# Shaping a minibinder for a DUF6892 surface

A phenylalanine in a loop was the landmark of this site on a bacterial DUF6892 domain-containing protein, with aspartates, glutamates and glycines around it. A 64-residue minibinder was modelled against that surface. All structures and binding effects here were predicted by computer, and none was measured in a laboratory.

Target sequence: MDKPTQFQDFNFKLAVIQVLMYEQELLQPAFSLRAFAKTYQGRRIDIEKDGYDIIPEVRDYFLALEIPAALLTQVEEIYQDGGDDIYHHLYPFWDGEDETFTITSTADLALLPNLRKMTLFYDDREEMIAQFQAQGIETDYC

Starting binder: QRLSKAELAERIIERARKIPPPAASAYKMVRNILEDAGDVDEETKRRLIEEARRLEEEYRAARQ

Here is the predicted structure of the unmutated complex.
């Protein structure tokens, strides 16, 4: 009970946070990179310089973020979009051309009892669609 | 060598012209990159954001 995160795939967790925090506004407060960088006491976070990769302190924030189980039941559809808020907060200048945010495991479906549909980033056609479909999830690439 | 924010926006726009779905992503991605970019003049920001917006409109019209 002292381990707040249960996700095995961080990118799956990010997609869930996108739904709960930014689309449904159920997971509060909403994270803002600009607000975080202004108040962060560790190192100077310079978005103009640091935004060309995942900002490690933001990654650490989302890795540690606890999601109440009651909220996880509210996730019925995931639609990954290159313009989603969460990817911009982690990686301001991400151009969508790589697999940085690609989901590669179905294991976290066990955490999402009401999830029925997923639209996913490309995964070089390595069968993630088929694996999710085999678990009863309507799945397409975006 | 790092691409400038304007060059990143231009790459996103060009990709969306060639591979239209999802053109809606291109608009939001370009806007996110450029909205507060200090190294890009306002005329260039407006032009690139508007170009990405027009691609989104074209994509939506084609699907209706």
């Amino acid at each position: 009970m002292d381990k707040p995160t249960q996700f095995q795939d961080f990118n799956f967790k990010l997609a869930v946070i996108q739904v709960l925090m930014y689309e449904q506004e159920l997971l509060q407060p909403a994270f803002s990179l600009r607000a975080f960088a202004k108040t962060y006491q560790g190192r100077r976070i310079d978005i103009e310089k640091d935004g060309y990769d995942i900002i490690p302190e933001v990654r650490d924030y989302f890795l540690a973020l606890e999601i109440p189980a009651a909220l996880l039941t509210q996730v019925e559809e995931i639609y990954q979009d290159g313009g989603d808020d969460i990817y911009h907060h982690l990686y301001p200048f991400w151009d969508g051309e790589d697999e940085t945010f690609t989901i590669t495991s179905t294991a976290d479906l066990a955490l999402l009892p009401n999830l029925r549909k997923m639209t996913l980033f490309y995964d070089d056609r390595e069968e993630m669609i088929a694996q999710f479909q085999a678990q009863g999830i309507e799945t397409d690439y975006c | 060598q790092r691409l400038s924010k304007a060059e990143l926006a231009e790459r996103i726009i060009e990709r969306a012209r060639k591979i239209p779905p999802p053109a809606a992503s291109a608009y939001k991605m370009v806007r996110n990159i450029l909205e507060d970019a200090g190294d890009v003049d306002e005329e260039t920001k407006r032009r690139l954001i508007e170009e990405a917006r027009r691609l989104e409109e074209e994509y939506r019209a084609a699907r209706q």

A script chose the replacements, and each mutant was built from and compared with the incumbent, the best design up to that point.

## 1. Binder positions 32 and 33

In the screen, asparagine 32 to histidine with isoleucine 33 to valine was predicted to leave binding about unchanged. In the binder's second helix, His32 kept the contact with target His88 and added a hydrogen bond to the target's Gly83 backbone. Binder Lys28 lost its own bond there and its salt bridge to target Asp85, perhaps cancelling the gain. Val33 met target Phe93 as isoleucine had. Neither replacement was kept.

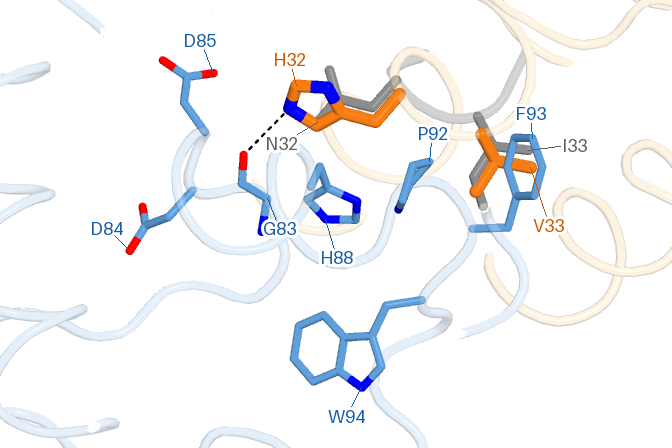
Asparagine 32 to histidine and isoleucine 33 to valine near target Gly83, His88 and Phe93, with old side chains gray, new ones orange and target residues blue. Each close-up shows one of several predicted models, with close polar atoms joined by dashes; the discussion ignores those that don't recur across predictions.

## 2. Binder positions 22 and 32

Next came proline 22 to phenylalanine with asparagine 32 to histidine, and predicted binding was enhanced. Early in the second helix, Pro22 had touched target Cys142. Phe22 lay against target Tyr122 instead, as did binder Ile19 and Pro21, while His32 again bonded to the target's Gly83 backbone. Aromatic packing was a plausible source of the gain, though phenylalanine was never tested alone. This mutant became the incumbent.

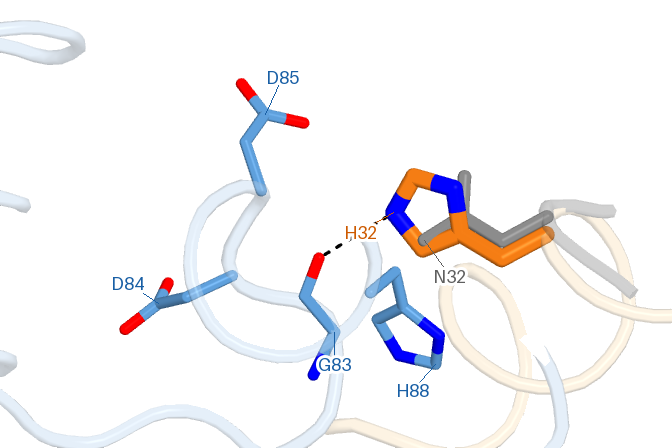
Asparagine 32 to histidine beside target Gly83, Asp85 and His88.

## 3. Binder positions 2 and 28

Arginine 2 to tryptophan with lysine 28 to arginine was rated affinity-reducing by the prediction. In the binder's opening loop, Trp2 still touched target Tyr52 but lost arginine's hydrogen bond to the target's Lys49 backbone. Arg28 kept lysine's salt bridge to target Asp81, added one to Asp84 and bonded to the Gly83 backbone. Those extra contacts did not deliver a better design, and the pair was dropped.

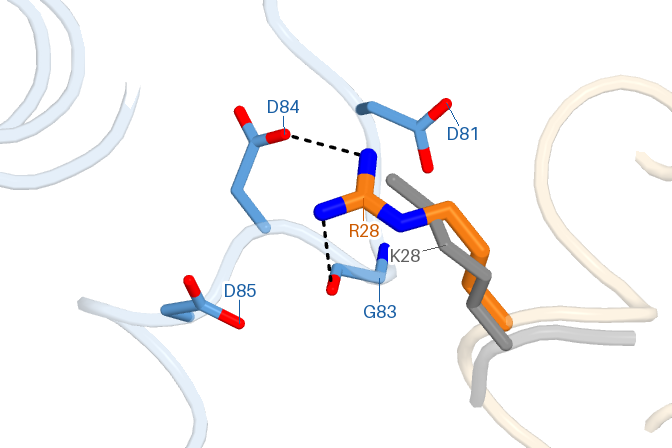
Lysine 28 to arginine among target Asp81, Gly83 and Asp84.

## 4. Binder positions 2 and 22

For the target, arginine 2 to isoleucine with phenylalanine 22 to tryptophan was computed to be unfavorable. The larger Trp22 reached target Gly96 and Phe121 as well as Tyr122. However, Ile2 had no lasting hold on the target, and binder Leu3 lost its backbone hydrogen bond to target Tyr52. Loosening the opening loop may have outweighed the wider aromatic contact. The incumbent stayed.

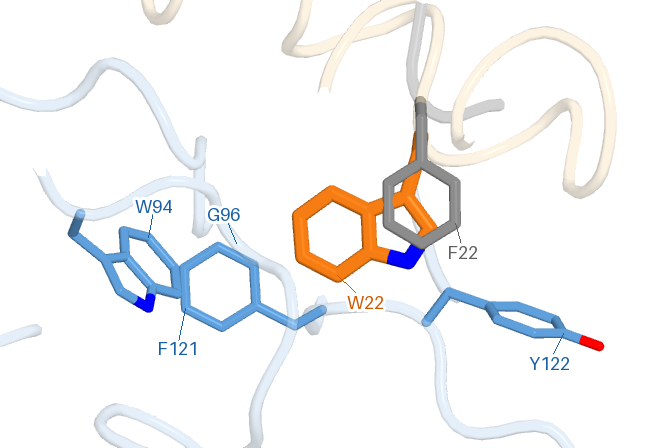
Phenylalanine 22 to tryptophan beside target Gly96, Phe121 and Tyr122.

## 5. Binder positions 5 and 15

Lysine 5 to aspartate with arginine 15 to leucine was predicted to weaken binding severely. Both sat in the first helix, where Lys5 had formed a salt bridge with target Glu48, and Arg15 one with target Glu97 plus a hydrogen bond to the Asp95 backbone. The mutant could not be placed reliably and was discarded. Removing positive charges and adding a negative one probably suited this acidic surface poorly.

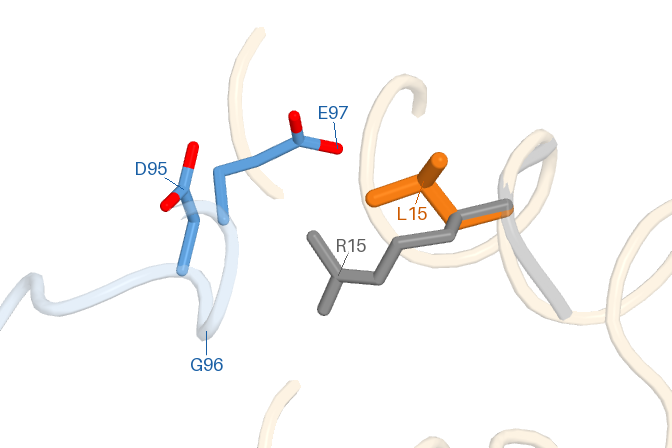
Arginine 15 to leucine near target Asp95 and Glu97, with the mutant overlaid on the incumbent's pose.

## 6. Binder positions 2 and 29

The next mutant carried arginine 2 to tyrosine and methionine 29 to leucine, and modelled binding was diminished. Tyr2 touched target Tyr52 but gave up the bond to the target's Lys49 backbone. In the second helix, Leu29 stayed against target Gly82 and Asp95 but exchanged Trp94 for Gly83. Methionine's longer, flexible chain may have fitted better, although either replacement could have caused the decline. Neither was retained.

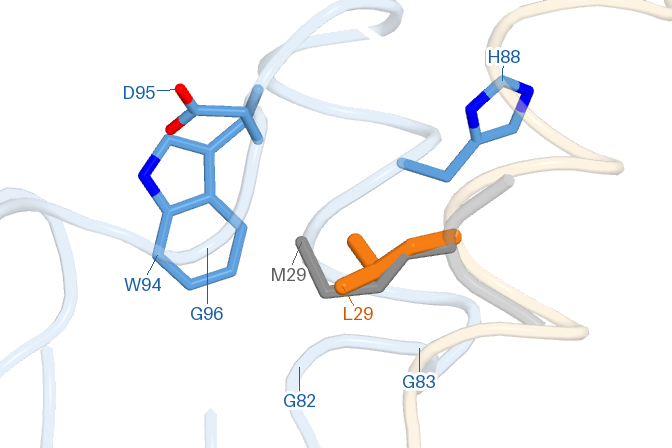
Methionine 29 to leucine near target Gly82, Gly83, Trp94 and Asp95.

## 7. Binder positions 5 and 15

Lysine 5 to aspartate with arginine 15 to alanine was classed as strongly affinity-reducing in the model. No dependable binding arrangement emerged, and the incumbent stood. Like leucine, alanine could not pair with target Glu97. Both mutants also carried Asp5, which would be expected to repel target Glu48, so the importance of binder Arg15 itself remained unresolved.

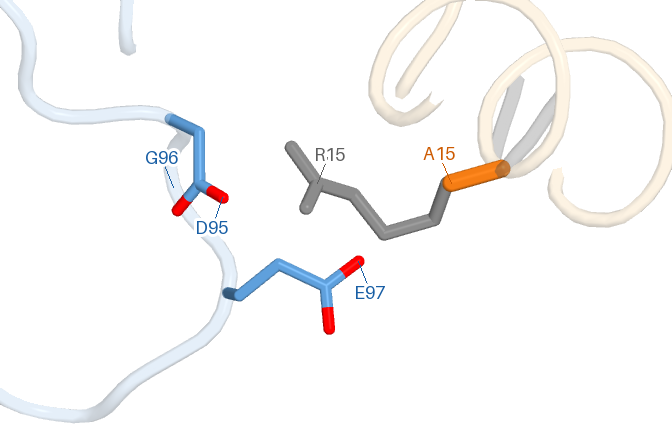
Arginine 15 to alanine near target Asp95 and Glu97, with the mutant superimposed on the incumbent's pose.

## 8. Binder positions 8 and 19

Leucine 8 to arginine with isoleucine 19 to serine came out as favorable for predicted binding. In the first helix, Leu8 had rested against target Tyr52 and Asp95. Arg8 stayed beside Asp95 and hydrogen-bonded to the target's Phe93 backbone. Ser19, in the loop between helices, left target Tyr122 and only grazed Asp123. Binder Arg2, Leu3 and Arg15 lost hydrogen bonds, so the new arginine anchor seemed the likelier benefit. Both replacements entered the incumbent.

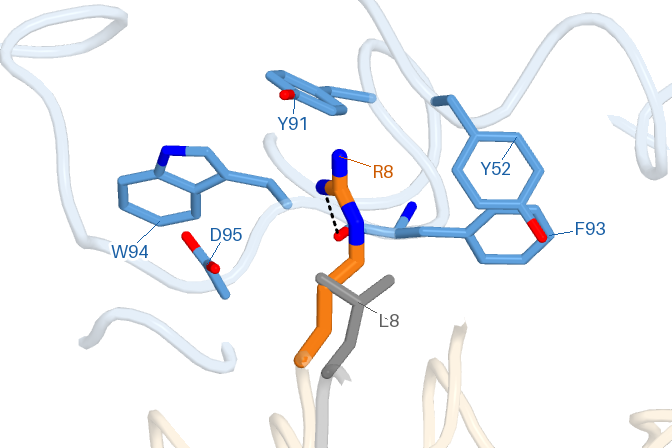
Leucine 8 to arginine near target Tyr52, Phe93 and Asp95.

## 9. Binder positions 3 and 39

In the screen, leucine 3 to aspartate with aspartate 39 to tryptophan was predicted to weaken binding greatly. Both were loop residues. Leu3 had only brushed target Tyr52 and Asp95, and Asp3 made no persistent contact. Trp39 removed a like-charge encounter with target Glu48 but scarcely reached it. These small contact changes did not explain so large a loss. The mutant was set aside.

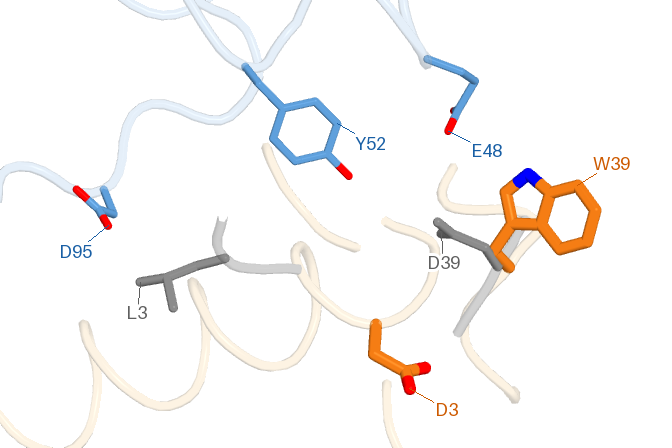
Aspartate 39 to tryptophan and leucine 3 to aspartate, with target Glu48, Tyr52 and Asp95.

## 10. Binder positions 16 and 33

With alanine 16 to glycine and isoleucine 33 to valine, computed binding was enhanced. Position 16, in the first helix, had no stable target contact before or after, and Val33 still met target Phe93. The gains lay elsewhere: binder Lys5 hydrogen-bonded to target Tyr52, and binder Pro21 reached target Phe121 and Asp123. The smaller residues may have let the helices settle differently. This became the incumbent, with the credit undivided between the replacements.

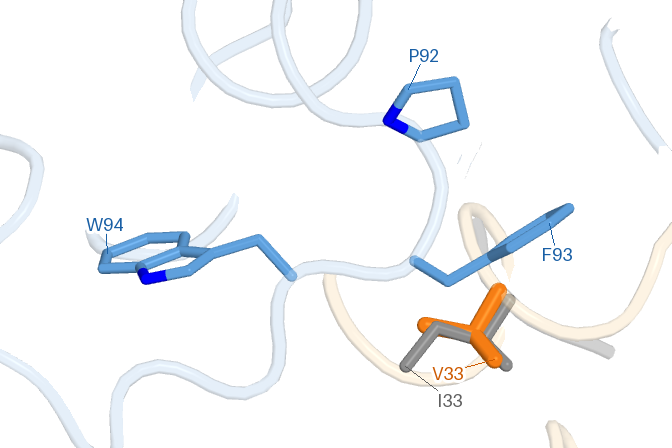
Isoleucine 33 to valine beside target Pro92, Phe93 and Trp94.

## 11. Binder positions 5 and 8

The prediction marked lysine 5 to methionine with arginine 8 to aspartate as sharply affinity-reducing. The model found no trustworthy placement, and the pair was rejected. Methionine could not reproduce lysine's salt bridge to target Glu48. Aspartate lacked arginine's hydrogen-bond donors for the target's Phe93 backbone and would probably have put negative charge beside target Asp95.

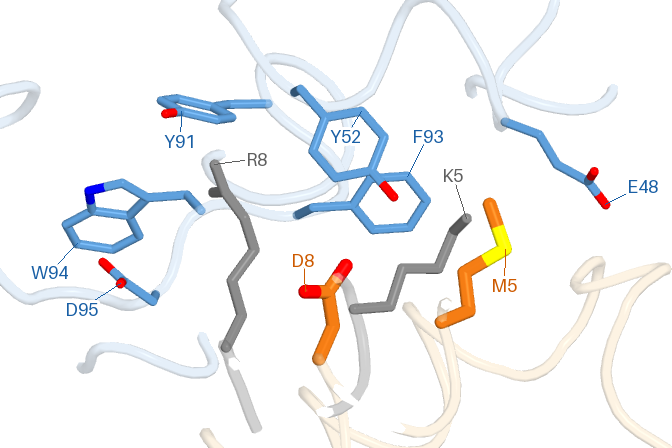
Lysine 5 to methionine and arginine 8 to aspartate near target Glu48, Tyr52, Phe93 and Asp95.

## 12. Binder positions 2 and 8

Arginine 2 to leucine with arginine 8 to lysine was modelled as highly unfavorable. Leu2 lost contact with target Tyr52. Lys8 formed a salt bridge with target Asp95 but lost the Phe93 backbone bond, and binder Pro21 withdrew from target Phe121, Asp123 and Cys142. Arginine's reach and geometry may have mattered beyond its charge, though Leu2 clouded that inference. The incumbent remained.

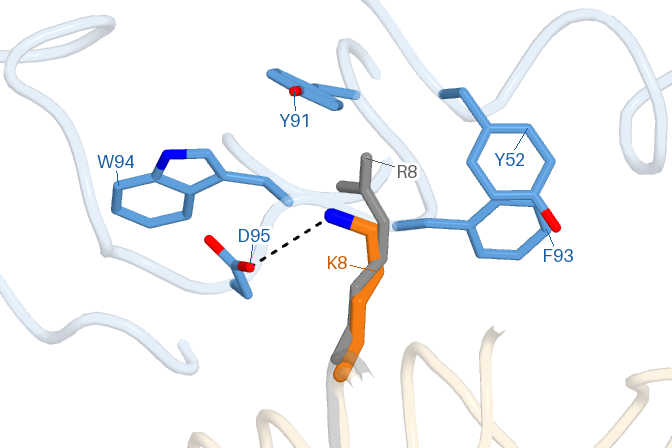
Arginine 8 to lysine near target Tyr52, Phe93 and Asp95.

## 13. Binder positions 8 and 39

Arginine 8 to phenylalanine with aspartate 39 to tyrosine was predicted to weaken binding drastically. Phe8 still lay against target Phe93 and Asp95, but its ring could not supply the backbone hydrogen bond, which again pointed to that bond's value. Tyr39 relieved the like-charge approach to target Glu48 while hardly touching it. As with tryptophan there, that relief came with no overall gain. Neither replacement was kept.

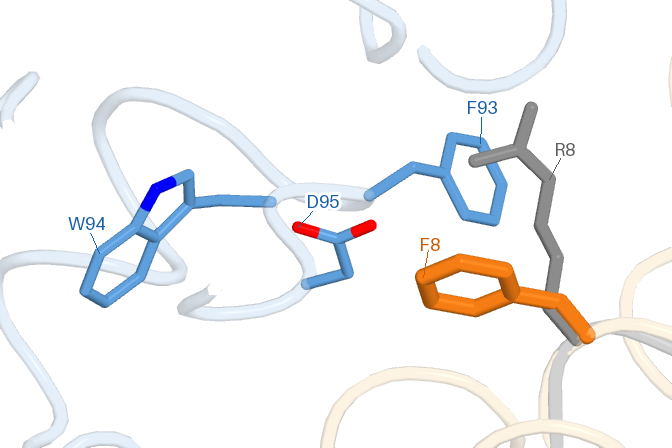
Arginine 8 to phenylalanine near target Phe93 and Asp95, with the old binder overlaid on the new pose.

## 14. Binder positions 28 and 36

Here the replacements were lysine 28 to leucine and aspartate 36 to serine, and expected binding was greatly diminished. Lys28 had paired with target Asp81, and Asp36, in the loop after the second helix, with target Arg34. Neither new side chain could make a salt bridge, which plausibly explained why the mutant had no well-defined position on the target. It was dropped.

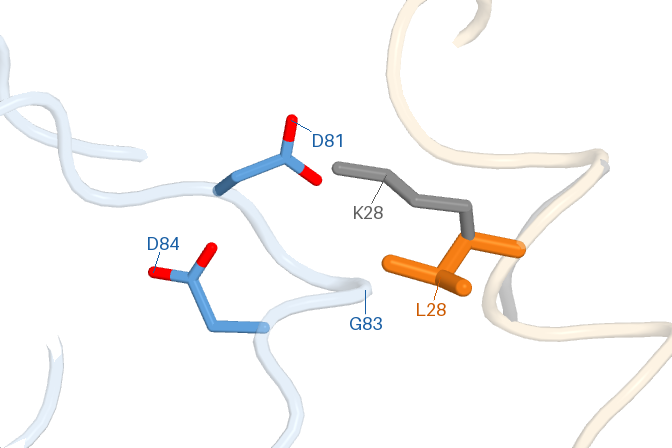
Lysine 28 to leucine near target Asp81, Gly83 and Asp84, with the mutant laid over the incumbent's pose.

## 15. Binder positions 5 and 28

Lysine 5 to glutamate with lysine 28 to phenylalanine was rated heavily affinity-reducing by the model. Its placement was too uncertain to show contacts. Glu5 would presumably have faced target Glu48 with the same charge, while Phe28 offered target Asp81 no charged partner. The incumbent was retained.

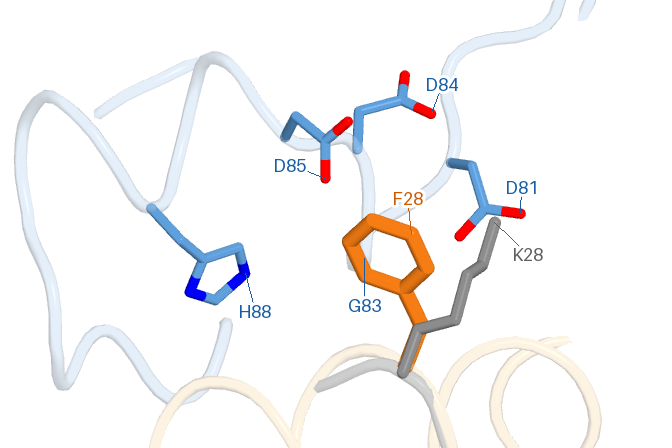
Lysine 28 to phenylalanine near target Asp81, Asp84 and Asp85, with the mutant superimposed on the incumbent's pose.

## 16. Binder positions 5 and 33

Lysine 5 to leucine with valine 33 to isoleucine was unfavorable for predicted binding. Leu5 preserved the packing against target Tyr52 and Phe93 but lost the Glu48 salt bridge and Tyr52 hydrogen bond, suggesting that lysine's charged tip contributed. Ile33 touched target Phe93 as valine had, although this reversal could also have cost something. The mutant was not adopted.

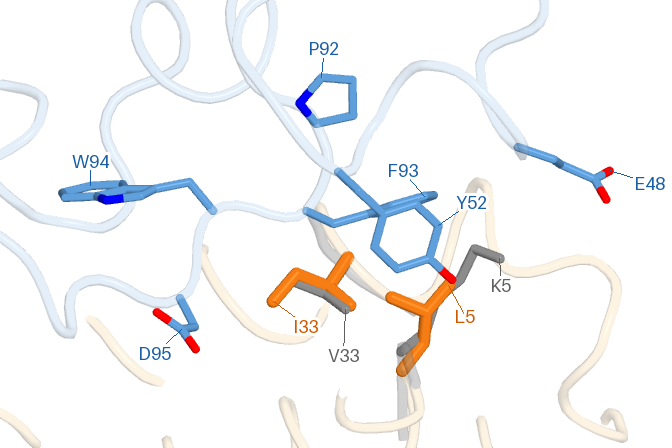
Lysine 5 to leucine and valine 33 to isoleucine near target Glu48, Tyr52 and Phe93.

## What the predictions favored

The best design was mutant 10, predicted to bind far better than the start. It carried Arg8, Gly16, Ser19, Phe22, His32 and Val33, and its interface was modelled with confidence.

Final binder: QRLSKAERAERIIERGRKSPPFAASAYKMVRHVLEDAGDVDEETKRRLIEEARRLEEEYRAARQ

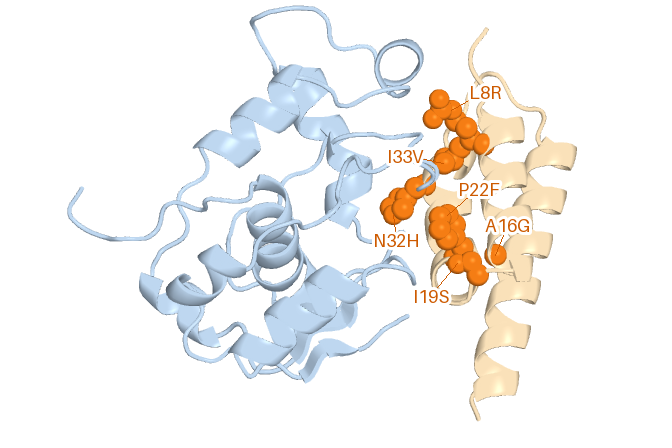
The whole final complex, with the target pale blue, the binder pale orange and side chains that differ from the start as orange spheres.

The predictions favored positive side chains facing the target's acids: binder Lys5 at Glu48, Arg11 at Asp95, Arg15 at Glu97 and Lys28 at Asp81, with binder Asp36 answering the target's Arg34. They also favored polar side chains that reached the target's backbone, namely Arg8 at Phe93, Ser25 at Gly82 and His32 at Gly83. Nonpolar contact came from binder Pro21 and Phe22 against target Phe121 and Tyr122, Met29 against Trp94, and Val33 against Phe93.

Since replacements came in pairs, the warnings were tentative. The predictions argued against acidic or uncharged residues at binder positions 5 and 8, hydrophobic ones at 28, and giving up Arg2. Neither lysine at 8 nor an aromatic ring at 39 appeared in an improved design. The favored binder kept its charge pairings and backbone hydrogen bonds, and placed its aromatic ring against those of the target.